Researcher: The target is a DUF5659 domain-containing protein from Bacillota, possibly just one domain of it. The site is largely helical, with neighbouring strands and loops, and the binder is an antibody Fv.

Target sequence: MQPFYIKSQRLAGFLMMRGFVLHSMKMDINSRRNIFLFTKSDELLEAIETYKQIKQTKEDATNGKSREIRTQN

Starting design: VH: EVQLVESGGGLVQPGGSLRLSCAASGFTFSKASMHWVRQAPGKGLEWVGLIITNNGNTIYDPKFQDRATISADNSKNTAYLQMNSLRAEDTAVYYCARVYLITLSYWGQGTLVTVSS VL: DIQMTQSPSSLSASVGDRVTITCRASRDIYNDLNWYQQKPGKAPKVLIYYASHLQEGVPSRFSGSGSGTDYTLTISSLQPEDFATYYCLQDNKSPWTFGQGTKVEIK

This is the structural model for those sequences.
Amino acid sequence: MQPFYIKSQRLAGFLMMRGFVLHSMKMDINSRRNIFLFTKSDELLEAIETYKQIKQTKEDATNGKSREIRTQN
Amino acid sequence: EVQLVESGGGLVQPGGSLRLSCAASGFTFSKASMHWVRQAPGKGLEWVGLIITNNGNTIYDPKFQDRATISADNSKNTAYLQMNSLRAEDTAVYYCARVYLITLSYWGQGTLVTVSS
Amino acid sequence: DIQMTQSPSSLSASVGDRVTITCRASRDIYNDLNWYQQKPGKAPKVLIYYASHLQEGVPSRFSGSGSGTDYTLTISSLQPEDFATYYCLQDNKSPWTFGQGTKVEIK
């Protein structure tokens, strides 16, 4: 098993909703943020890419017109 | 065998325009995040912008937004960068790059644009 | 825009040296930090993505660390092929921004 450590709670939530298994969650005392452990896979990384594209579409809508994000409310 | 090949560089006068092409192969182009990055001679890397090819959404660095247009033709597996009102400081190697597994994993060889009187 | 401050701008080192390069973001980028190596006349090559994950095919002497605003690339034992310019890139928020680069030269 290759570990992949996620430090964004929103991203970890997105991954769990997509069916990826959260193996552990620990609070990093120094940053006071949770660290989320997943198994590294190409499918996991593709899902992270999808998450970033969705976020980026929201950024595009803020800076200009985006047809897709407004119809998915 | 992912390949990205830029073309359309060359010598342009100040105030001129040009259109760069990025011909892609070896992956599903219509589901890609394609980026343009430039590098002035002896200088660092500078992000110009991106296109999400499946929906045509574009994002630009604000310093280029009024004179740059990124587009894609999914039938030709090609991304484009149109630059207008070119200045001497736009002289650079222009790269196209593709996101694969969350980072810019594939880059073209670059095409040189020289803006000179 | 998120500013990336990379240091040092250049360094001279010998084969076998431990090399450390840092990037500081102007705000938290949640480990959306990548490291690239570039040799003269070539396109950049990814070394590290998501702050600490080694790209396939990259030697294990390269490592990335950090969180929040402060990130580090370490080369544990510099090899002759590692003399290059290194860039960090944040991809947390558009526009994506590179650090200004660190040139690693032979001492």

How should I read the results?

Modeller: Every structure and outcome here is a computed estimate, with nothing measured. Numbering is sequential along each chain. Residues marked heavy or light are the antibody's, and the others are the target's. Each trial alters the working design, meaning the best so far.

Researcher: Assess whether replacing heavy Ser33 with Asp damages binding.

Modeller: It does; predicted binding suffers badly. The serine, in CDR-H1, only grazes Gln53. With aspartate, no reliable bound arrangement emerges, so there are no contacts to interpret. A negative charge near Glu49 may be unwelcome.

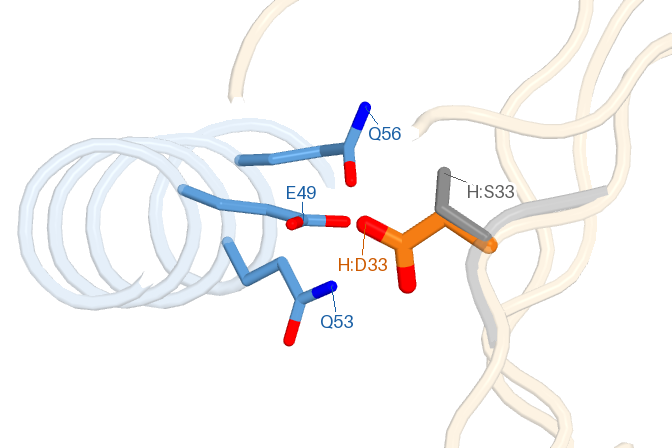
Heavy Ser33 to Asp, laid onto the earlier pose near Glu49, Gln53 and Gln56, with the old side chain gray, the new orange and target residues blue. These views use one predicted model apiece and draw its polar contacts as dashes; some don't hold up in repeat predictions, and the text doesn't count them.

Researcher: Compared with the working design, does light Asn31 to Asp improve binding?

Modeller: Yes, predicted binding improves. The asparagine, in CDR-L1, rests against Lys7 in a target loop. Aspartate keeps that packing and adds a salt bridge. The two side chains have nearly the same shape, so the charge probably explains the gain. Light Asp31 joins the working design.

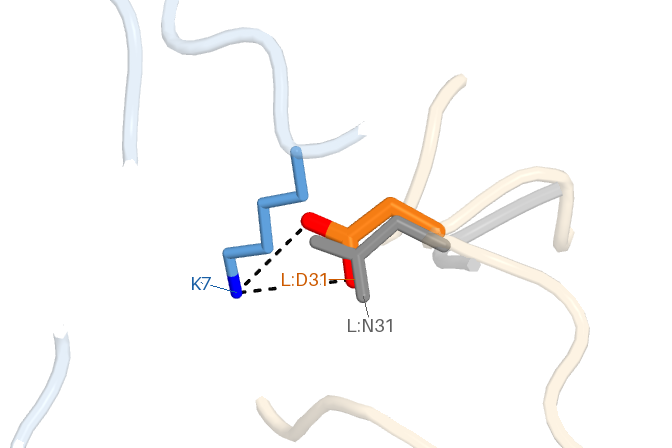
Light Asn31 to Asp, beside Lys7.

Researcher: What is the net effect of heavy Ser33 to Tyr?

Modeller: A net loss in predicted binding. Tyrosine packs against Gln53, which serine hardly reaches, so the contacts don't explain the decline. The ring may be too bulky here.

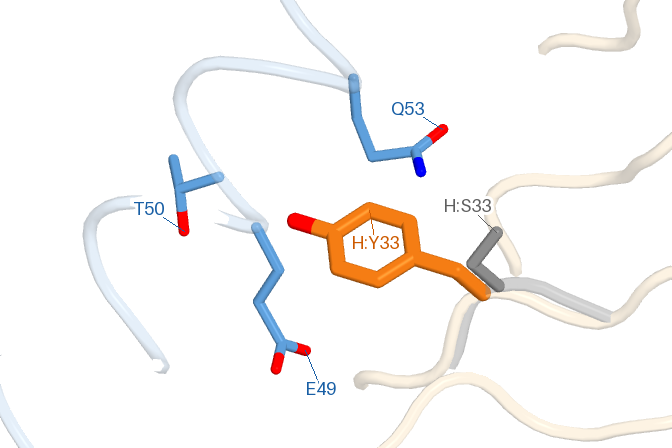
Heavy Ser33 to Tyr, with Glu49, Thr50 and Gln53.

Researcher: Would you expect light Asp31 to Glu to loosen the hold on the target?

Modeller: Yes, the modelled hold loosens. Glutamate still lies against Lys7, but the salt bridge disappears. Its extra methylene presumably carries the carboxylate out of position, so matching the charge is not enough.

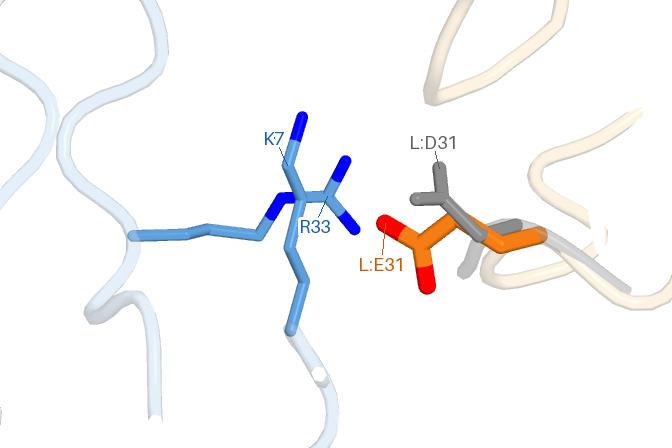
Light Asp31 to Glu, with Lys7 and Arg33.

Researcher: Assess whether heavy Ile52 to Leu harms binding.

Modeller: It doesn't; predicted binding improves. Both residues pack against Gln53 from CDR-H2, so the contacts offer no clear reason. Leucine branches farther from the backbone and may sit more comfortably against the helix. Heavy Leu52 is carried forward.

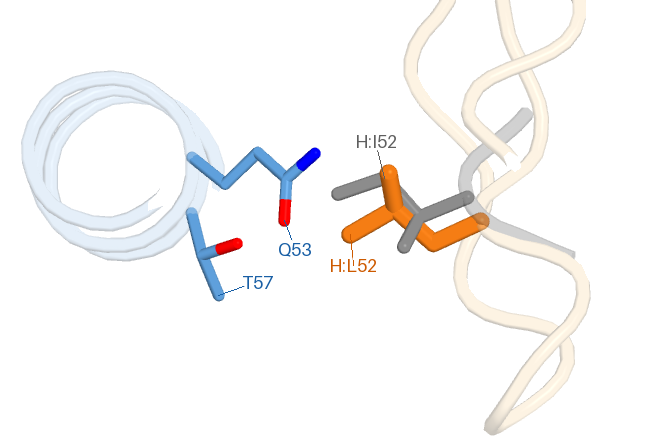
Heavy Ile52 to Leu, near Gln53 and Thr57.

Researcher: With light Asp31 and heavy Leu52 in place, does heavy Ser33 to Asp improve binding?

Modeller: No, predicted binding declines. This time a bound arrangement emerges, but aspartate only brushes Gln53, as serine does, and light Trp96 loses its packing against Gln56. A carboxylate is costly to strip of water, and this one seems to find no partner in return.

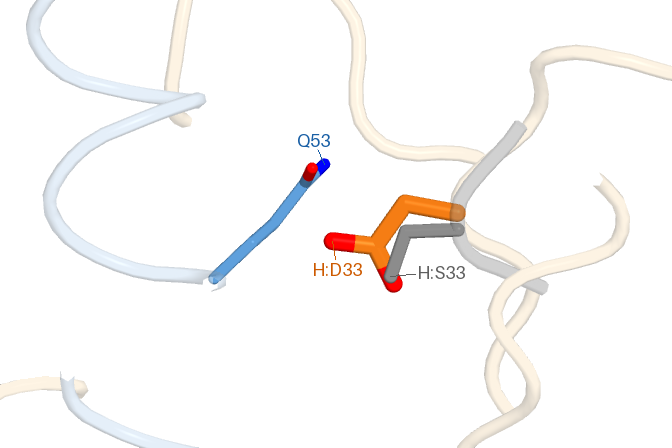
Heavy Ser33 to Asp, beside Gln53.

Researcher: What is the net effect of heavy Leu101 to Gly?

Modeller: A computed loss in binding. The leucine, in CDR-H3, covers Asp42 and Leu45. Glycine gives up that packing, though its backbone hydrogen-bonds to Glu49. The antibody shifts and picks up some contacts, but heavy Ile102 leaves Glu49, light Tyr49 leaves Leu45, and light Asp32 loses its salt bridge to Lys52. The side chain here may help seat both chains.

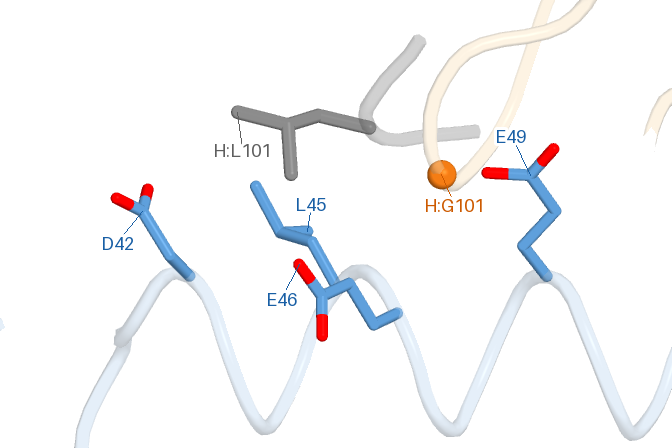
Heavy Leu101 to Gly, with Asp42, Leu45, Glu46 and Glu49.

Researcher: Would you expect heavy Leu101 to Val to loosen the hold?

Modeller: Yes, it is predicted to loosen. Valine keeps Leu45 but no longer reaches Asp42. The pose moves again, and new hydrogen bonds from light Tyr30 to Arg33 and light Ser94 to Glu59 evidently don't compensate. Reach seems to matter here, beyond being hydrophobic.

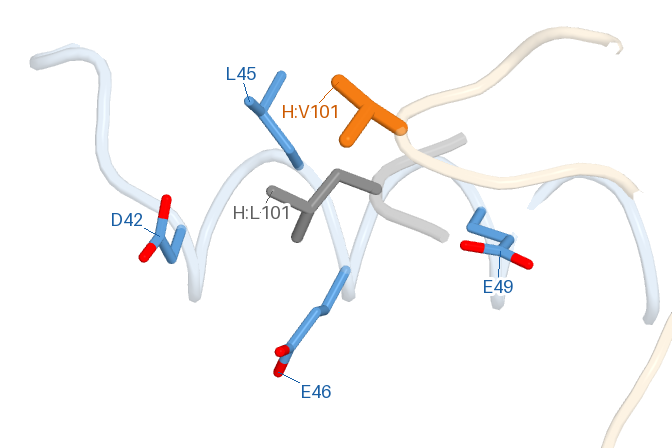
Heavy Leu101 to Val, with Asp42, Leu45, Glu46 and Glu49.

Researcher: Assess whether heavy Ser33 to Glu, together with light Asp31 to Asn, damages binding.

Modeller: It does; predicted binding falls sharply, and the complex cannot be placed with confidence. The pair puts an acid where serine skims Gln53 and removes the charge that pairs with Lys7. Earlier trials make both replacements suspect, but their shares cannot be separated.

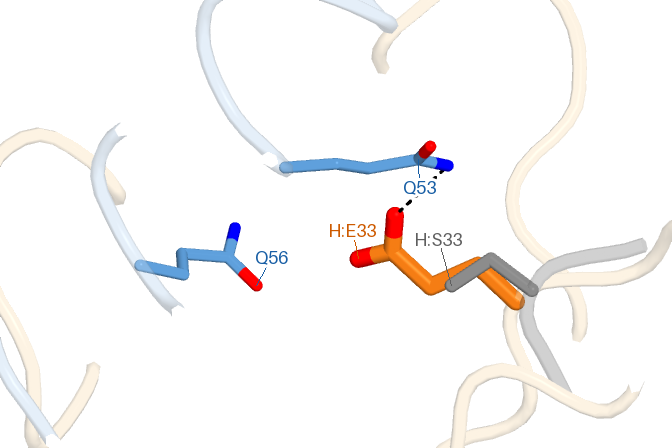
Heavy Ser33 to Glu, with Gln53 and Gln56.

Researcher: Does light Asp31 to Thr, combined with light Asp91 to Arg, improve on the working design?

Modeller: No, computed binding declines. Threonine touches Lys7 without a salt bridge. In CDR-L3, light Asp91 pairs with Lys52, whereas arginine bridges to Glu49 and brings its positive charge close to that lysine. Light Asn92 gains a hydrogen bond to Lys55. The lost lysine pairings and the repulsion probably outweigh the gains, though neither replacement is tested alone.

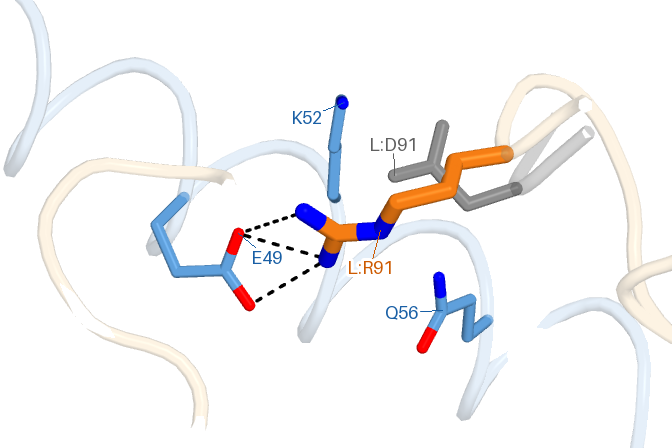
Light Asp91 to Arg, with Glu49, Lys52 and Gln56.

Researcher: What is the net effect of light Asn92 to Trp?

Modeller: Essentially none is predicted. The hydrogen bond to Lys55 survives, as a backbone bond can when the side chain changes, and the ring adds packing against Ser8. Elsewhere contacts are traded: heavy Leu101, for example, leaves Asp42 but gains a backbone bond to Glu49. The working design keeps asparagine.

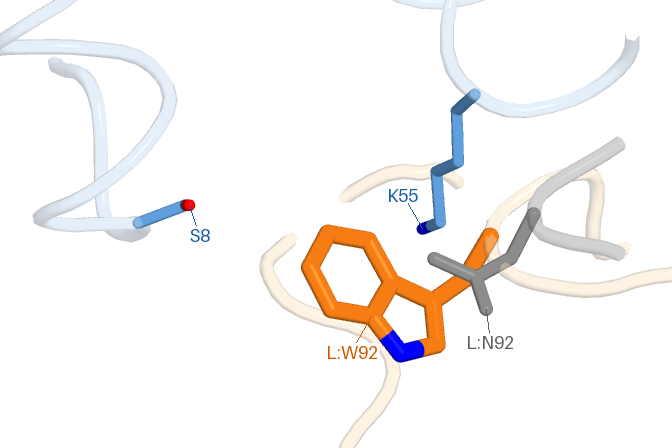
Light Asn92 to Trp, with Ser8 and Lys55.

Researcher: Would you expect heavy Leu52 to Gln to loosen the hold?

Modeller: No, the modelled hold is about the same. Glutamine keeps the packing against Gln53 and adds hydrogen bonds to that residue's backbone, to Gln56 and to Thr57. On a polar surface, such bonds may only repay those given up with water. Leucine stays.

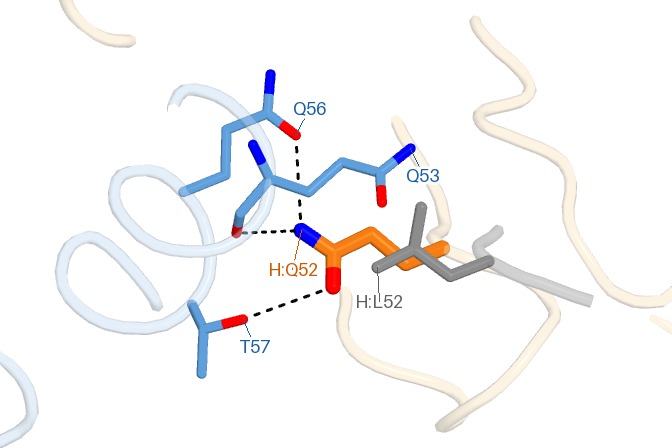
Heavy Leu52 to Gln, with Gln53, Gln56 and Thr57.

Researcher: Assess whether heavy Leu101 to Glu, with light Tyr30 to Phe, damages binding.

Modeller: It does; predicted binding suffers. Glutamate keeps the Leu45 packing and makes a backbone bond to Glu49, but places its negative charge near Asp42. Light Tyr30 only grazes Arg33, and phenylalanine is similarly distant from Lys7, Ser8 and Arg33. The pose shifts, drawing light Tyr49 off Leu45. Repulsion is a plausible cause, although the phenylalanine may contribute.

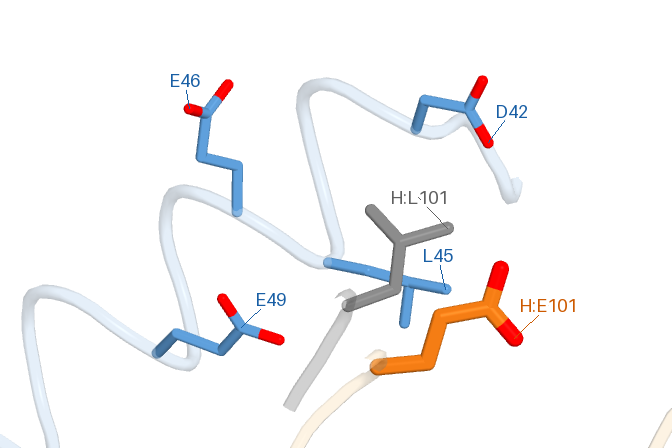
Heavy Leu101 to Glu, with Asp42, Leu45, Glu46 and Glu49.

Researcher: Against the working design, does heavy Ser33 to Pro improve binding?

Modeller: No, predicted binding is on a par. Proline packs against Gln53, while the antibody resettles and heavy Leu52 moves from Gln53 to Gln56. Given the results with acids and tyrosine, this position appears to tolerate compact, uncharged residues. Serine remains.

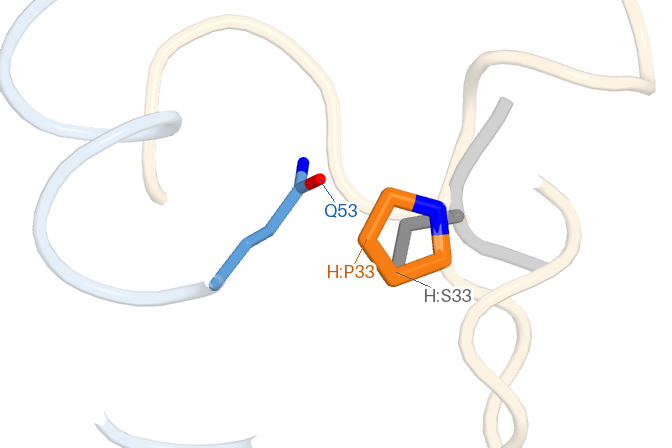
Heavy Ser33 to Pro, beside Gln53.

Researcher: What is the net effect of heavy Ile102 to Met?

Modeller: A net loss, as modelled. The isoleucine, in CDR-H3, fits against Leu45, Ile48 and Glu49. Methionine keeps the hydrophobic partners but loses Glu49. Light Trp96 also leaves Gln56, though that happens in neutral trials too. A branched, less flexible side chain probably fills this patch better.

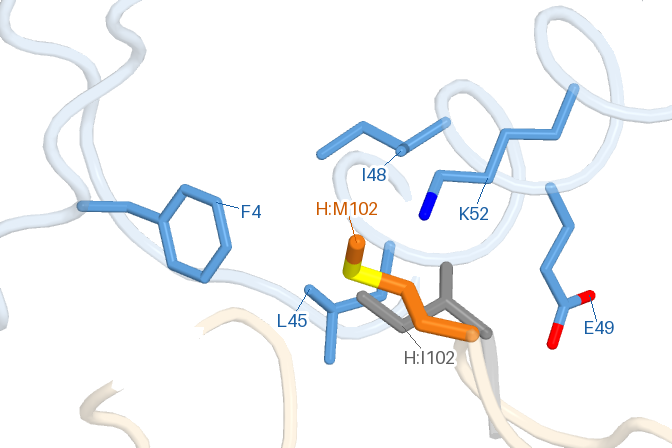
Heavy Ile102 to Met, with Phe4, Leu45, Ile48, Glu49 and Lys52.

Researcher: Would you expect heavy Asn57 to Val, together with heavy Leu101 to Arg, to loosen the hold?

Modeller: No, it is predicted to tighten. In CDR-H2, valine packs against Thr57, which the asparagine scarcely touches in the working design. Arginine keeps the Leu45 packing and turns the Asp42 contact into a salt bridge, a natural role for a long aliphatic stem with a positive tip. Its backbone and that of heavy Ile102 hydrogen-bond to Glu49, and light His53 gains packing and a hydrogen bond with Lys40. Both replacements are kept, and neither can be credited alone.

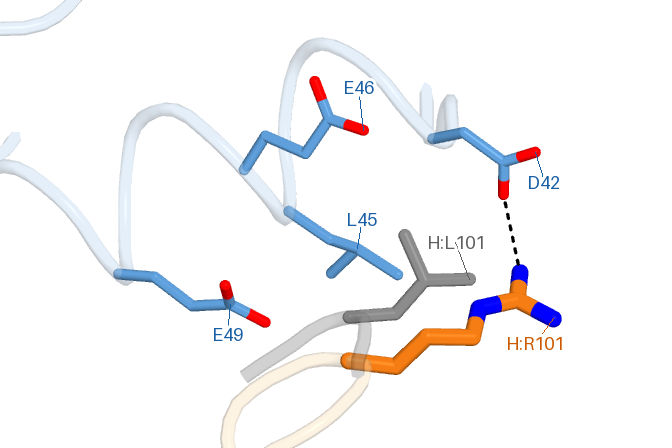
Heavy Leu101 to Arg, with Asp42, Leu45, Glu46 and Glu49.

Researcher: Which design is best overall?

Modeller: The one combining light Asp31 with heavy Leu52, Val57 and Arg101. Its predicted binding is far better than the starting design's, and its interface is modelled with confidence.

Final design: VH: EVQLVESGGGLVQPGGSLRLSCAASGFTFSKASMHWVRQAPGKGLEWVGLILTNNGVTIYDPKFQDRATISADNSKNTAYLQMNSLRAEDTAVYYCARVYRITLSYWGQGTLVTVSS VL: DIQMTQSPSSLSASVGDRVTITCRASRDIYDDLNWYQQKPGKAPKVLIYYASHLQEGVPSRFSGSGSGTDYTLTISSLQPEDFATYYCLQDNKSPWTFGQGTKVEIK

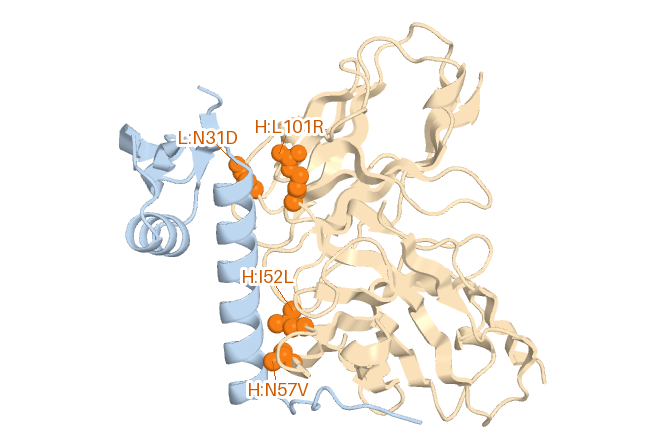
The whole final complex, with the target pale blue, the binder pale orange and side chains that differ from the start as orange spheres.

Researcher: What does this target want from a binder?

Modeller: The predictions favor hydrophobic packing around Leu45 and Ile48, bordered by well-placed opposite charges. Heavy position 102 suits branched isoleucine. Heavy position 101 suits a side chain long enough to span Leu45 and Asp42, with arginine favored in combination with heavy Val57 against Thr57. Heavy position 52 prefers leucine to isoleucine and accepts glutamine.

On the light chain, the predictions favor aspartate specifically at position 31, facing Lys7. Light Asp32 and Asp91 pair with Lys52, light Asp28 pairs with Arg33, and light Tyr49, Tyr50 and His53 cover Leu45, Phe4, Ile6 and Lys40, although none of these is varied alone.

The predictions argue against acids or a bulky ring at heavy position 33, against shortening heavy residue 101 and, less certainly, against like charges beside Asp42 or Lys52. Extra contacts alone, as with light Trp92 or heavy Gln52, need not improve predicted binding.